The target was the phosphocarrier protein HPr from Paenibacillus, a small protein of the bacterial system that imports and phosphorylates sugars.

Target sequence: MEREVRVNHAEGLHARPAADIMKLAGQYQSRLSVVHGGKSANAKSMVSLLRLGVQQGQSVVVRAEGPDEEEALTALADFLEDAARSL

The binder was a nanobody, numbered here sequentially along its chain rather than by an antibody scheme.

Starting design: DVQLVESGGGLVQAGGSLGLSCAASGTIPKIFLAGWYRQAPGKQREMVATSLSSGSTNYADSAKGRFTISRDNAKNTVYLQMNSLKPEDTAVYYCNYLILRPDGSLDEYWGQGTQVTVSS

The predicted pose of the binder on its target:
């Protein structure tokens, strides 16, 4: 399953938010990926996430496939949107 | 620094119930994801239940219908109500928090664990 979300982190998907995405993805069995500009990144790969070049305010598609895909998708989507509202 | 303390573990007969709690020390910003995990001797640690700050919950198949995760955000406390306990539920139970800091980062914390033993 998949969902379009806006990335609200001030740094976009640079080093710190990418590391936190990897930490969050590690809590789920499902395969998580982030899609932007025709590129797909494994949420458990720092290099792949950084290569997306996502800036603050840009939208991405989050994909989750696996036994806990709905929960994993919701968690990653909430993180991408909620972090900006916490700032 | 944040410290998580589990409580409520102990010895219980099969079919019984236990309530676990996990309290965080000090003032913390936001518990983004809270979870209960367990590890039996010789086995890998496994997820039991998780709760997102948005209210979404997730349960392992072995826990569905018997266990309920809940949280009291005002007290920075997460609970696991365990009903209809079976000997195979015997394990050390750990709580885990992902804390969302004001700068948007996630910090991870684990408790020390509490033993749950279910006798037949």
């Amino acid at each position: 399953m998949e969902r379009e979300v806006r990335v609200n982190h001030a740094e976009g998907l640079h080093a710190r938010p990418a590391a936190d995405i990897m930490k969050l993805a590690g809590q789920y069995q499902s395969r998580l990926s982030v899609v932007h500009g025709g590129k797909s990144a494994n949420a458990k790969s720092m290099v792949s996430l950084l290569r997306l070049g996502v800036q603050q305010g840009q939208s991405v598609v989050v994909r989750a496939e696996g036994p806990d895909e709905e929960e994993a998708l919701t968690a990653l989507a909430d993180f991408l949107e909620d972090a900006a509202r916490s700032l | 620094d944040v410290q998580l303390v589990e409580s409520g573990g102990g010895l219980v007969q099969a079919g019984g119930s236990l309530g676990l709690s996990c309290a965080a020390s000090g003032t913390i910003p936001k518990i983004f994801l809270a979870g209960w995990y367990r590890q039996a001797p010789g086995k890998q640690r496994e997820m039991v239940a998780t709760s997102l700050s948005s209210g979404s919950t997730n349960y392992a198949d072995s826990a569905k219908g018997r266990f309920t995760i809940s949280r009291d955000n005002a007290k920075n406390t997460v609970y696991l109500q365990m009903n209809s306990l079976k000997p195979e539920d015997t394990a050390v139970y750990y709580c885990n928090y992902l804390i969302l800091r004001p700068d948007g980062s996630l910090d991870e914390y684990w408790g020390q664990g509490t033993q749950v033993t279910v006798s037949s």

The site was a mostly helical face of HPr, spanning roughly R16 to Y28 and D68 to L87. The nanobody's CDR1 lay against target L24, Q27 and F79, its CDR2 against E71 to D78, and its CDR3 against D20 to Q27 and F79. Every structure and every effect on binding described here came from computation, not experiment.

## Trial 1: F32Y/S56Q

In CDR1, F32 rested against target L24, D78 and F79, while S56 in CDR2 had no lasting contact. The predicted outcome of F32Y/S56Q was a gain of affinity, and both replacements were kept.

Y32 stayed on target L24 and F79, reached A84, and hydrogen-bonded to the backbone of A75 and F79. The longer Q56 reached target E71 and T74. Binder L100 and P102 picked up contacts around target R85, while binder K30 lost its salt bridge to D82. Tyrosine probably added polar anchoring without sacrificing ring packing, though either replacement could have driven the gain.

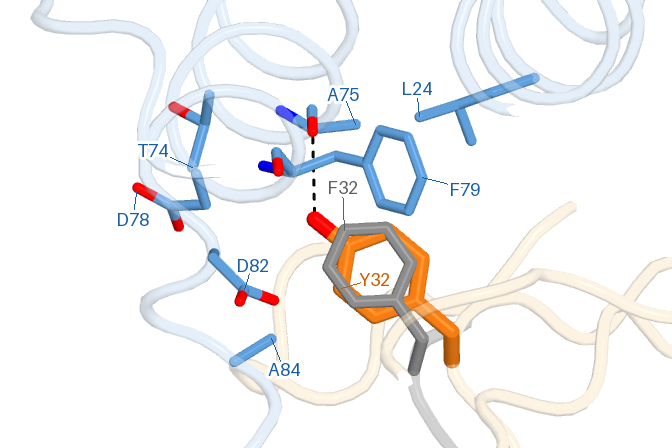
F32Y, with the old side chain gray, the new one orange, and target residues including L24, A75 and F79 blue. These views use one predicted model apiece and draw its polar contacts as dashes; the discussion ignores those that don't recur across predictions.

## Trial 2: L33I/L106F

L33 in CDR1 touched target Q27 and Y28. L106 in CDR3 lay against D20 and F79, its backbone hydrogen-bonding to D20 and K23. L33I/L106F likely made the nanobody a far looser binder than the best design so far, and was dropped.

No reliable pose emerged. Both replacements were hydrophobic, so the trouble may have been shape: earlier branching at 33, or a bulky ring at 106.

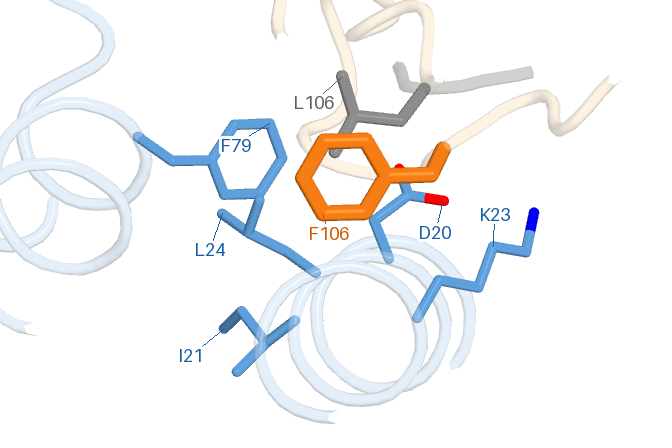
L106F laid onto the earlier design's pose, near target D20, K23, L24 and F79.

## Trial 3: K30R/D103N

K30 in CDR1 now hydrogen-bonded to the backbone of target A84, and D103 in CDR3 formed a salt bridge with target R16. Predicted affinity after K30R/D103N was sharply reduced, and neither was kept.

The variant could not be placed with confidence. Asparagine lacks the charge that paired with R16, a plausible cost, but the larger arginine at 30 may also have contributed.

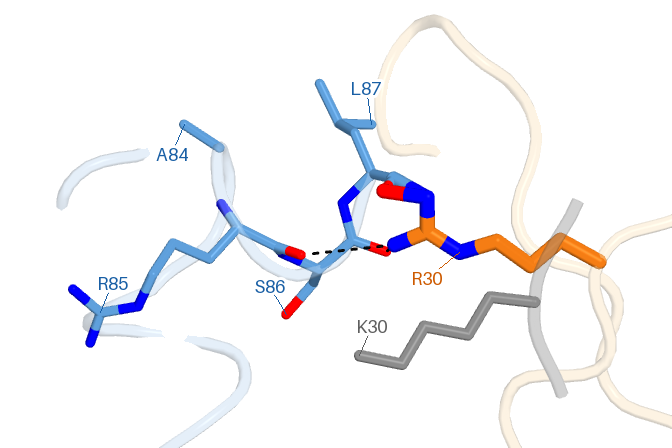
K30R beside target A84, R85, S86 and L87.

## Trial 4: Y32F/N58Y

Y32 held its ring against target L24 and F79 and bonded to the target backbone. N58 in CDR2 hydrogen-bonded to target D68 and touched E71. The Y32F/N58Y variant's engagement with the target likely faded greatly, so it was set aside.

Its pose was uncertain. Phenylalanine had been tolerated in the starting design, so losing the hydroxyl may not have been the whole story; a large ring at 58 could also have fitted poorly.

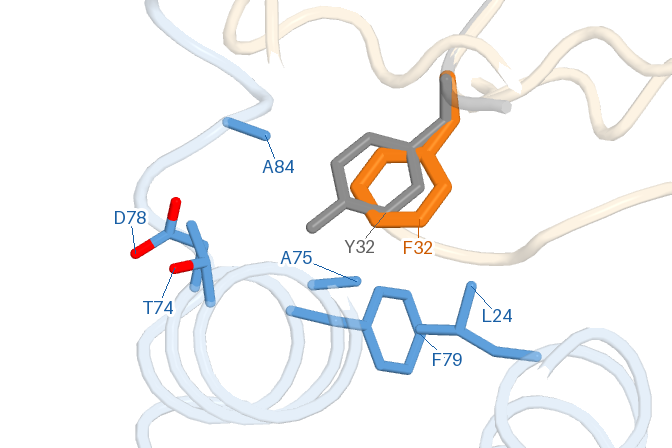
Y32F laid onto the earlier design's pose, among target L24, A75, F79 and A84.

## Trial 5: S105Y/L106A

In CDR3, S105 leaned on target R16, and L106 covered D20 and F79. The S105Y/L106A interface was predicted to bind far worse, and the pair was discarded.

No dependable arrangement was found. Alanine could in principle retain backbone hydrogen bonds but offered little packing, while tyrosine may have crowded R16.

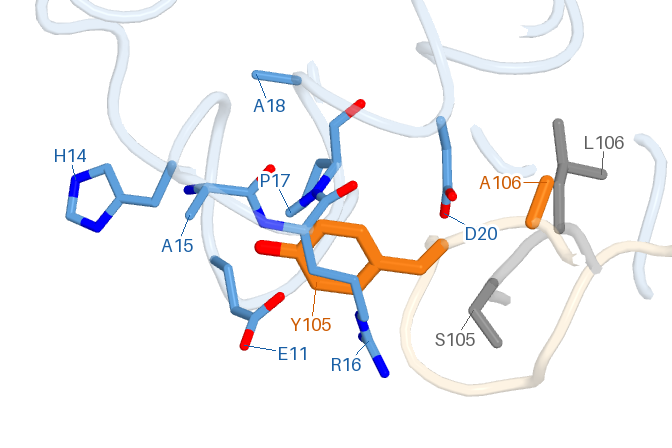
S105Y/L106A laid onto the earlier design's pose, near target R16, P17 and D20.

## Trial 6: Y32F/L52T

Y32 still sat on target L24, F79 and A84, and L52 in CDR2 lay against target T74 and A75. For Y32F/L52T, the prediction was a large loss of affinity, and the best design so far stood.

The binding geometry was unresolved. Both variants that removed the Y32 hydroxyl had now fared badly, suggesting that its hydrogen bonds mattered, although each carried a second replacement.

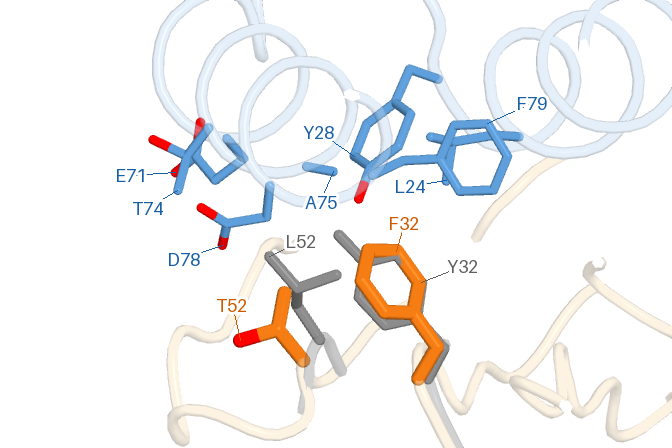
Y32F/L52T near target L24, T74, A75 and F79.

## Trial 7: T50H

T50 in CDR2 only grazed target Y28. T50H likely made a much looser binder than the best design so far, and was not adopted.

There was no trustworthy pose to explain why. With leucines at binder positions 33 and 52, there may have been too little room for a histidine ring.

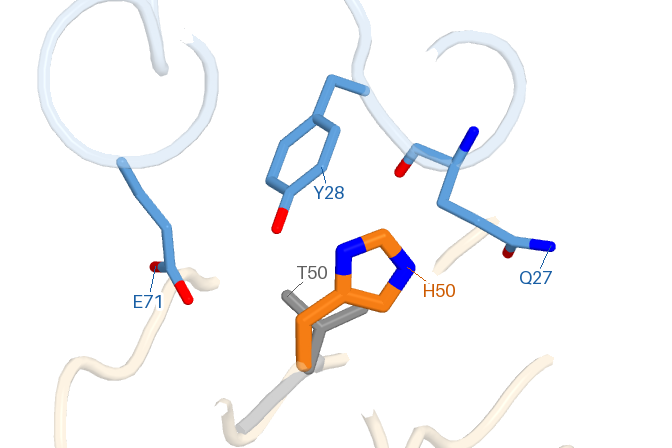
T50H laid onto the earlier design's pose, beside target Q27, Y28 and E71.

## Trial 8: D103E/S105N/L106F

In CDR3, D103 and S105 both met target R16, while L106 lay on D20 and F79. Computed affinity after D103E/S105N/L106F was greatly reduced, and all three were dropped.

The complex was not reliably modelled. Glutamate preserved the negative charge, so its extra length, or the added bulk at 105 and 106, may have disturbed the loop.

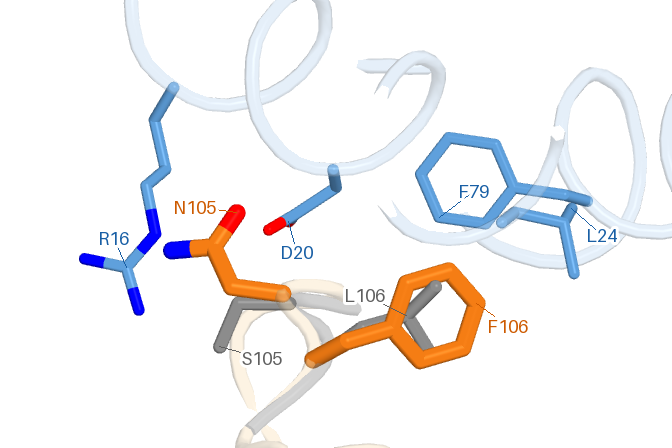
S105N/L106F near target R16, D20, L24 and F79.

## Trial 9: L52S

L52 in CDR2 rested on target T74 and A75. The L52S variant's engagement with the target likely intensified, and it became the best design so far.

S52 merely brushed target Y28. Binder L106 gained contact with target L24, while binder N58 lost its packing on E71. These contacts did not clearly explain the gain; a smaller, polar residue may have let the nanobody settle more comfortably.

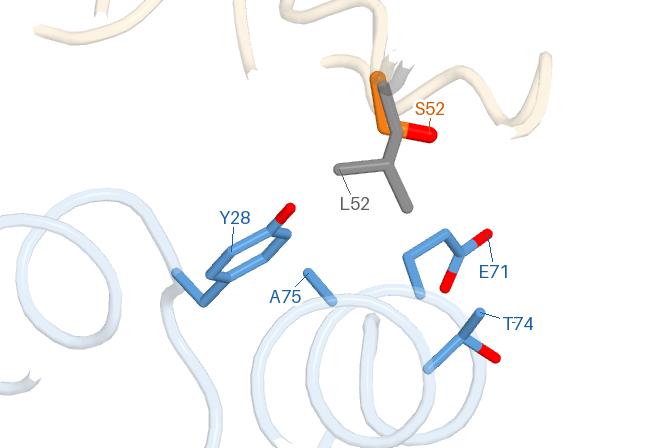
L52S among target Y28, E71, T74 and A75.

## Trial 10: D103L/E108D

In CDR3, D103 paired with target R16, and E108 made only slight contact with target Q27. The D103L/E108D interface was expected to bind much worse, and neither replacement was retained.

No convincing pose was obtained. Leucine could not form the salt bridge, which seemed the likelier cost, though the shortening at 108 was not tested separately.

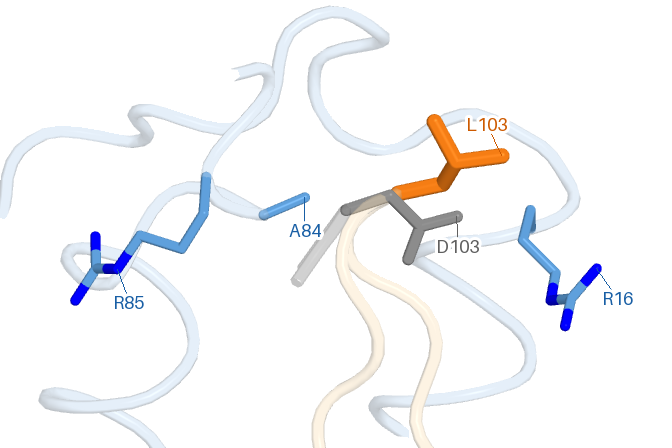
D103L near target R16, A84 and R85.

## Trial 11: G104P/L106F

G104 in CDR3 skimmed target H9, D20, F79, D82 and R85, while L106 lay against D20, L24 and F79. The predicted result of G104P/L106F was a steep loss of affinity, and it was rejected.

The nanobody had no well-defined placement. Proline restricts a backbone that glycine leaves flexible, and may have distorted the loop. L106F had now appeared in three poor variants, but never alone.

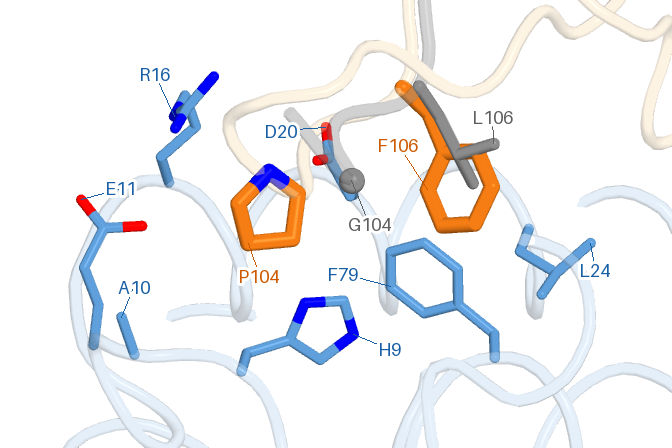
G104P/L106F laid onto the earlier design's pose, near target H9, D20, L24 and F79.

## Trial 12: L33I/P102N

L33 touched target Q27 and Y28, and the backbone of P102 in CDR3 hydrogen-bonded to target R85. L33I/P102N likely made a far looser binder than the best design so far, and was discarded.

I33 traded target Q27 for L24, and N102 kept the backbone bond. Binder L98 gained Q27, while binder L106 lost L24. Such modest shifts did not account for so large a drop.

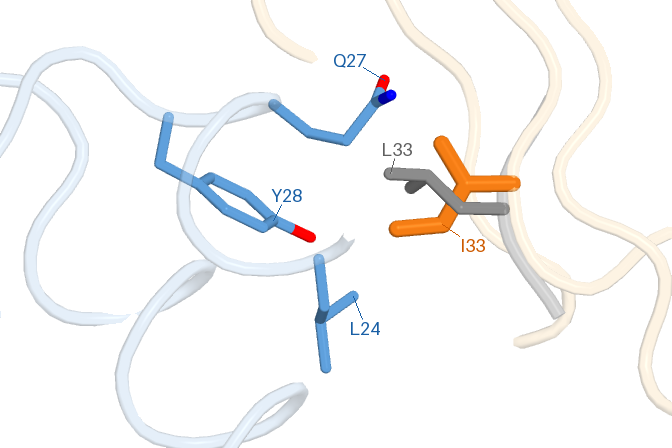
L33I beside target L24, Q27 and Y28.

## Trial 13: P102W

P102 met target R85 through its backbone. Modelled affinity after P102W was strongly reduced, so proline stayed.

W102 preserved that hydrogen bond, and binder D107 even gained a salt bridge to target R16. The contacts offered no explanation. Perhaps the loop lost proline's rigidity without finding a useful surface for the new ring.

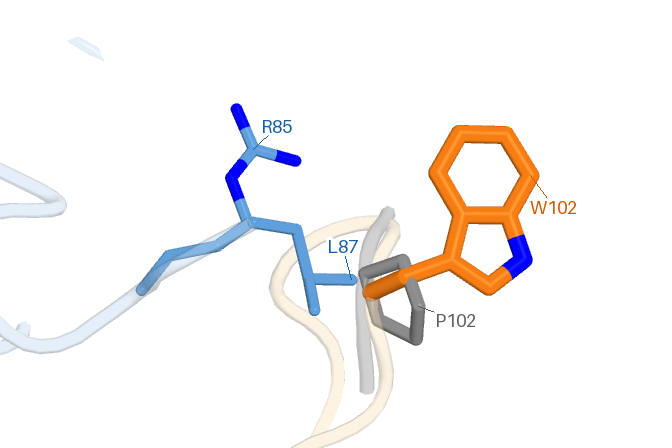
P102W near target R85 and L87.

## Trial 14: L33T/T50H/R101Q

L33 lay on target Q27 and Y28, T50 had no persistent contact, and R101 in CDR3 only brushed target R85. The L33T/T50H/R101Q variant's engagement likely strengthened, and all three were carried forward.

T33 and H50 both hydrogen-bonded to target Q27, and H50 also rested on Y28; Q101 had no stable partner. Binder S52 gained target Y28 and E71, and binder S53 reached A75. Binder Y37, Q56 and N58 lost contacts with target Q27, T74 and D68, respectively. T50H had fared badly alone in trial 7, so the smaller residues now at 33 and 52 may have made room for it.

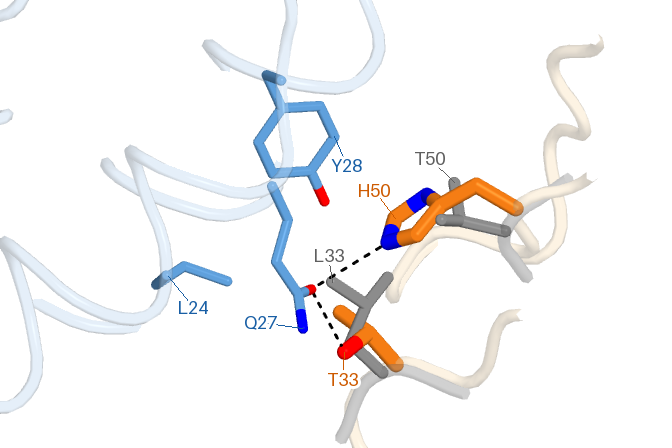
L33T/T50H beside target L24, Q27 and Y28.

## Trial 15: S52N/P102W

S52 hydrogen-bonded to target Y28 and touched E71, while P102 now scarcely reached target R85. The S52N/P102W interface was predicted to bind better, and this became the best design so far.

N52 lay against target E71, with hydrogen bonds involving each residue's backbone, and binder H50 also bonded to E71. W102 and binder K30 packed against target L87, and binder Y32 reached A83, while binder S53 lost A75. Unlike in trial 13, tryptophan found a hydrophobic partner. That may have helped, but the gain could also have come from N52.

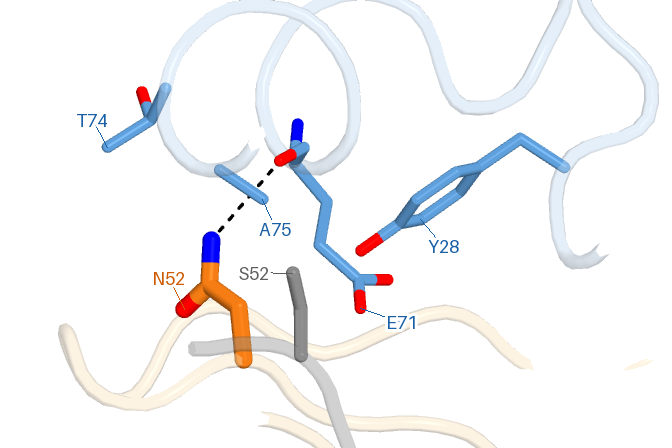
S52N among target Y28, E71, T74 and A75.

## Trial 16: T57M/L100R

T57 in CDR2 grazed target E71, and L100 in CDR3 nestled against target F79, A83, A84 and L87. The prediction for T57M/L100R was a large loss of affinity, and both were dropped.

M57 remained peripheral, though binder S51 gained a backbone bond to target E71. R100 kept F79 and formed a salt bridge and hydrogen bond with D82, but left A83, A84 and L87. Binder K30 and W102 also lost L87, and binder Y32 lost A83. The new charge pair probably could not repay the disruption of this hydrophobic cluster.

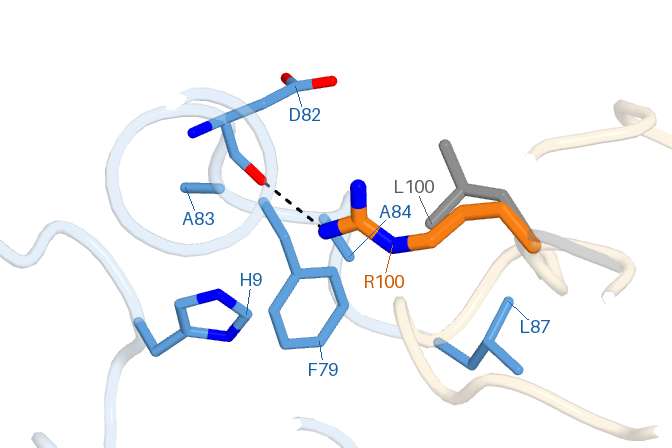
L100R near target F79, D82, A83, A84 and L87.

## Trial 17: S51N

S51 in CDR2 made only glancing contact with target E71. S51N likely left the binder neither tighter nor looser than the best design so far, and serine was retained.

N51 touched E71 just as lightly, suggesting that this side chain contributed little to the interface.

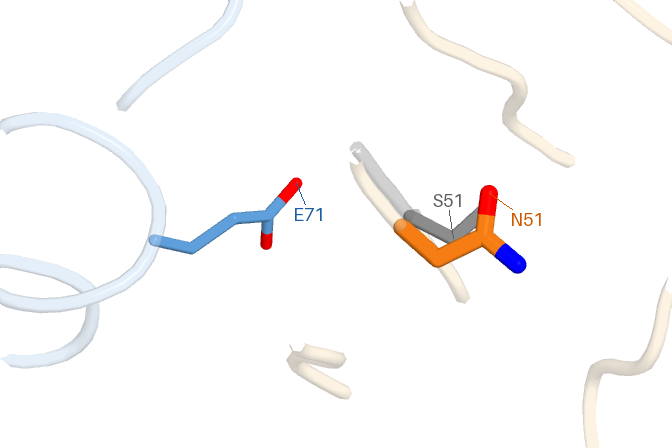
S51N beside target E71.

## Trial 18: N96W

N96, at the base of CDR3, hydrogen-bonded to target Q27. Predicted affinity after N96W was greatly reduced, and asparagine stayed.

No credible pose remained. Tryptophan probably both broke the bond and crowded the polar residues gathered around Q27.

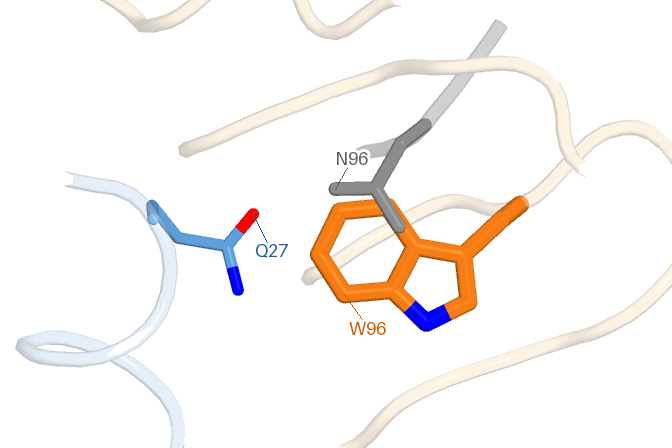
N96W beside target Q27.

## Trial 19: L100V/G104L/S105D

In CDR3, L100 filled the target patch around F79 and L87, G104 skimmed several residues including F79 and D82, and S105 leaned on target R16. The L100V/G104L/S105D variant's engagement likely weakened severely, and it was set aside.

Its placement was uncertain. Valine may have been too short for the patch, or leucine too bulky at 104. Any attraction between D105 and R16 apparently did not compensate.

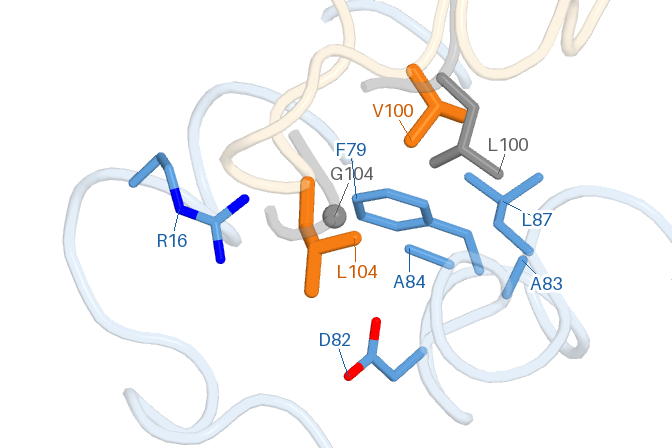
L100V/G104L laid onto the earlier design's pose, near target F79, D82, A84 and L87.

## The final design

The best design overall came from trial 15 and carried F32Y/L33T/T50H/L52N/S56Q/R101Q/P102W. It was predicted to bind far better than the start, with a confidently modelled interface.

Final sequence: DVQLVESGGGLVQAGGSLGLSCAASGTIPKIYTAGWYRQAPGKQREMVAHSNSSGQTNYADSAKGRFTISRDNAKNTVYLQMNSLKPEDTAVYYCNYLILQWDGSLDEYWGQGTQVTVSS

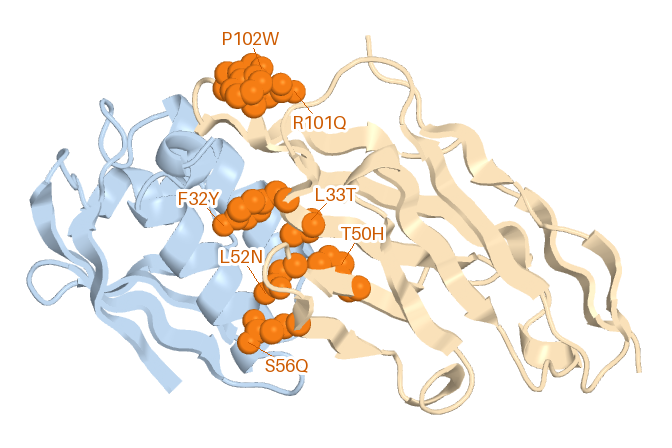
The whole final complex, with the target pale blue, the binder pale orange, and side chains that differ from the start as orange spheres.

## What this target wants

The predictions favored hydrophobic cover for target L24, F79, A83, A84 and L87. The binder supplied it through leucines at 98, 100 and 106 and a tyrosine at 32 that also bonded to the target backbone. Tryptophan at 102 appeared useful only when it could reach L87.

Around target Q27, Y28 and E71, they favored modestly sized hydrogen-bonding side chains: binder T33, H50 and N96 for Q27, and N52, H50 and N58 for E71, with Q56 reaching T74. Serine was preferred to leucine at 52, and histidine at 50 was favored only after its surroundings had changed.

The predictions argued against great bulk at binder position 96, a charged or shorter residue at 100, removing the Y32 hydroxyl, and altering the CDR3 stretch from D103 to L106. Apart from N96W, these warnings came from combined replacements, so they applied more firmly to the combinations than to any one residue.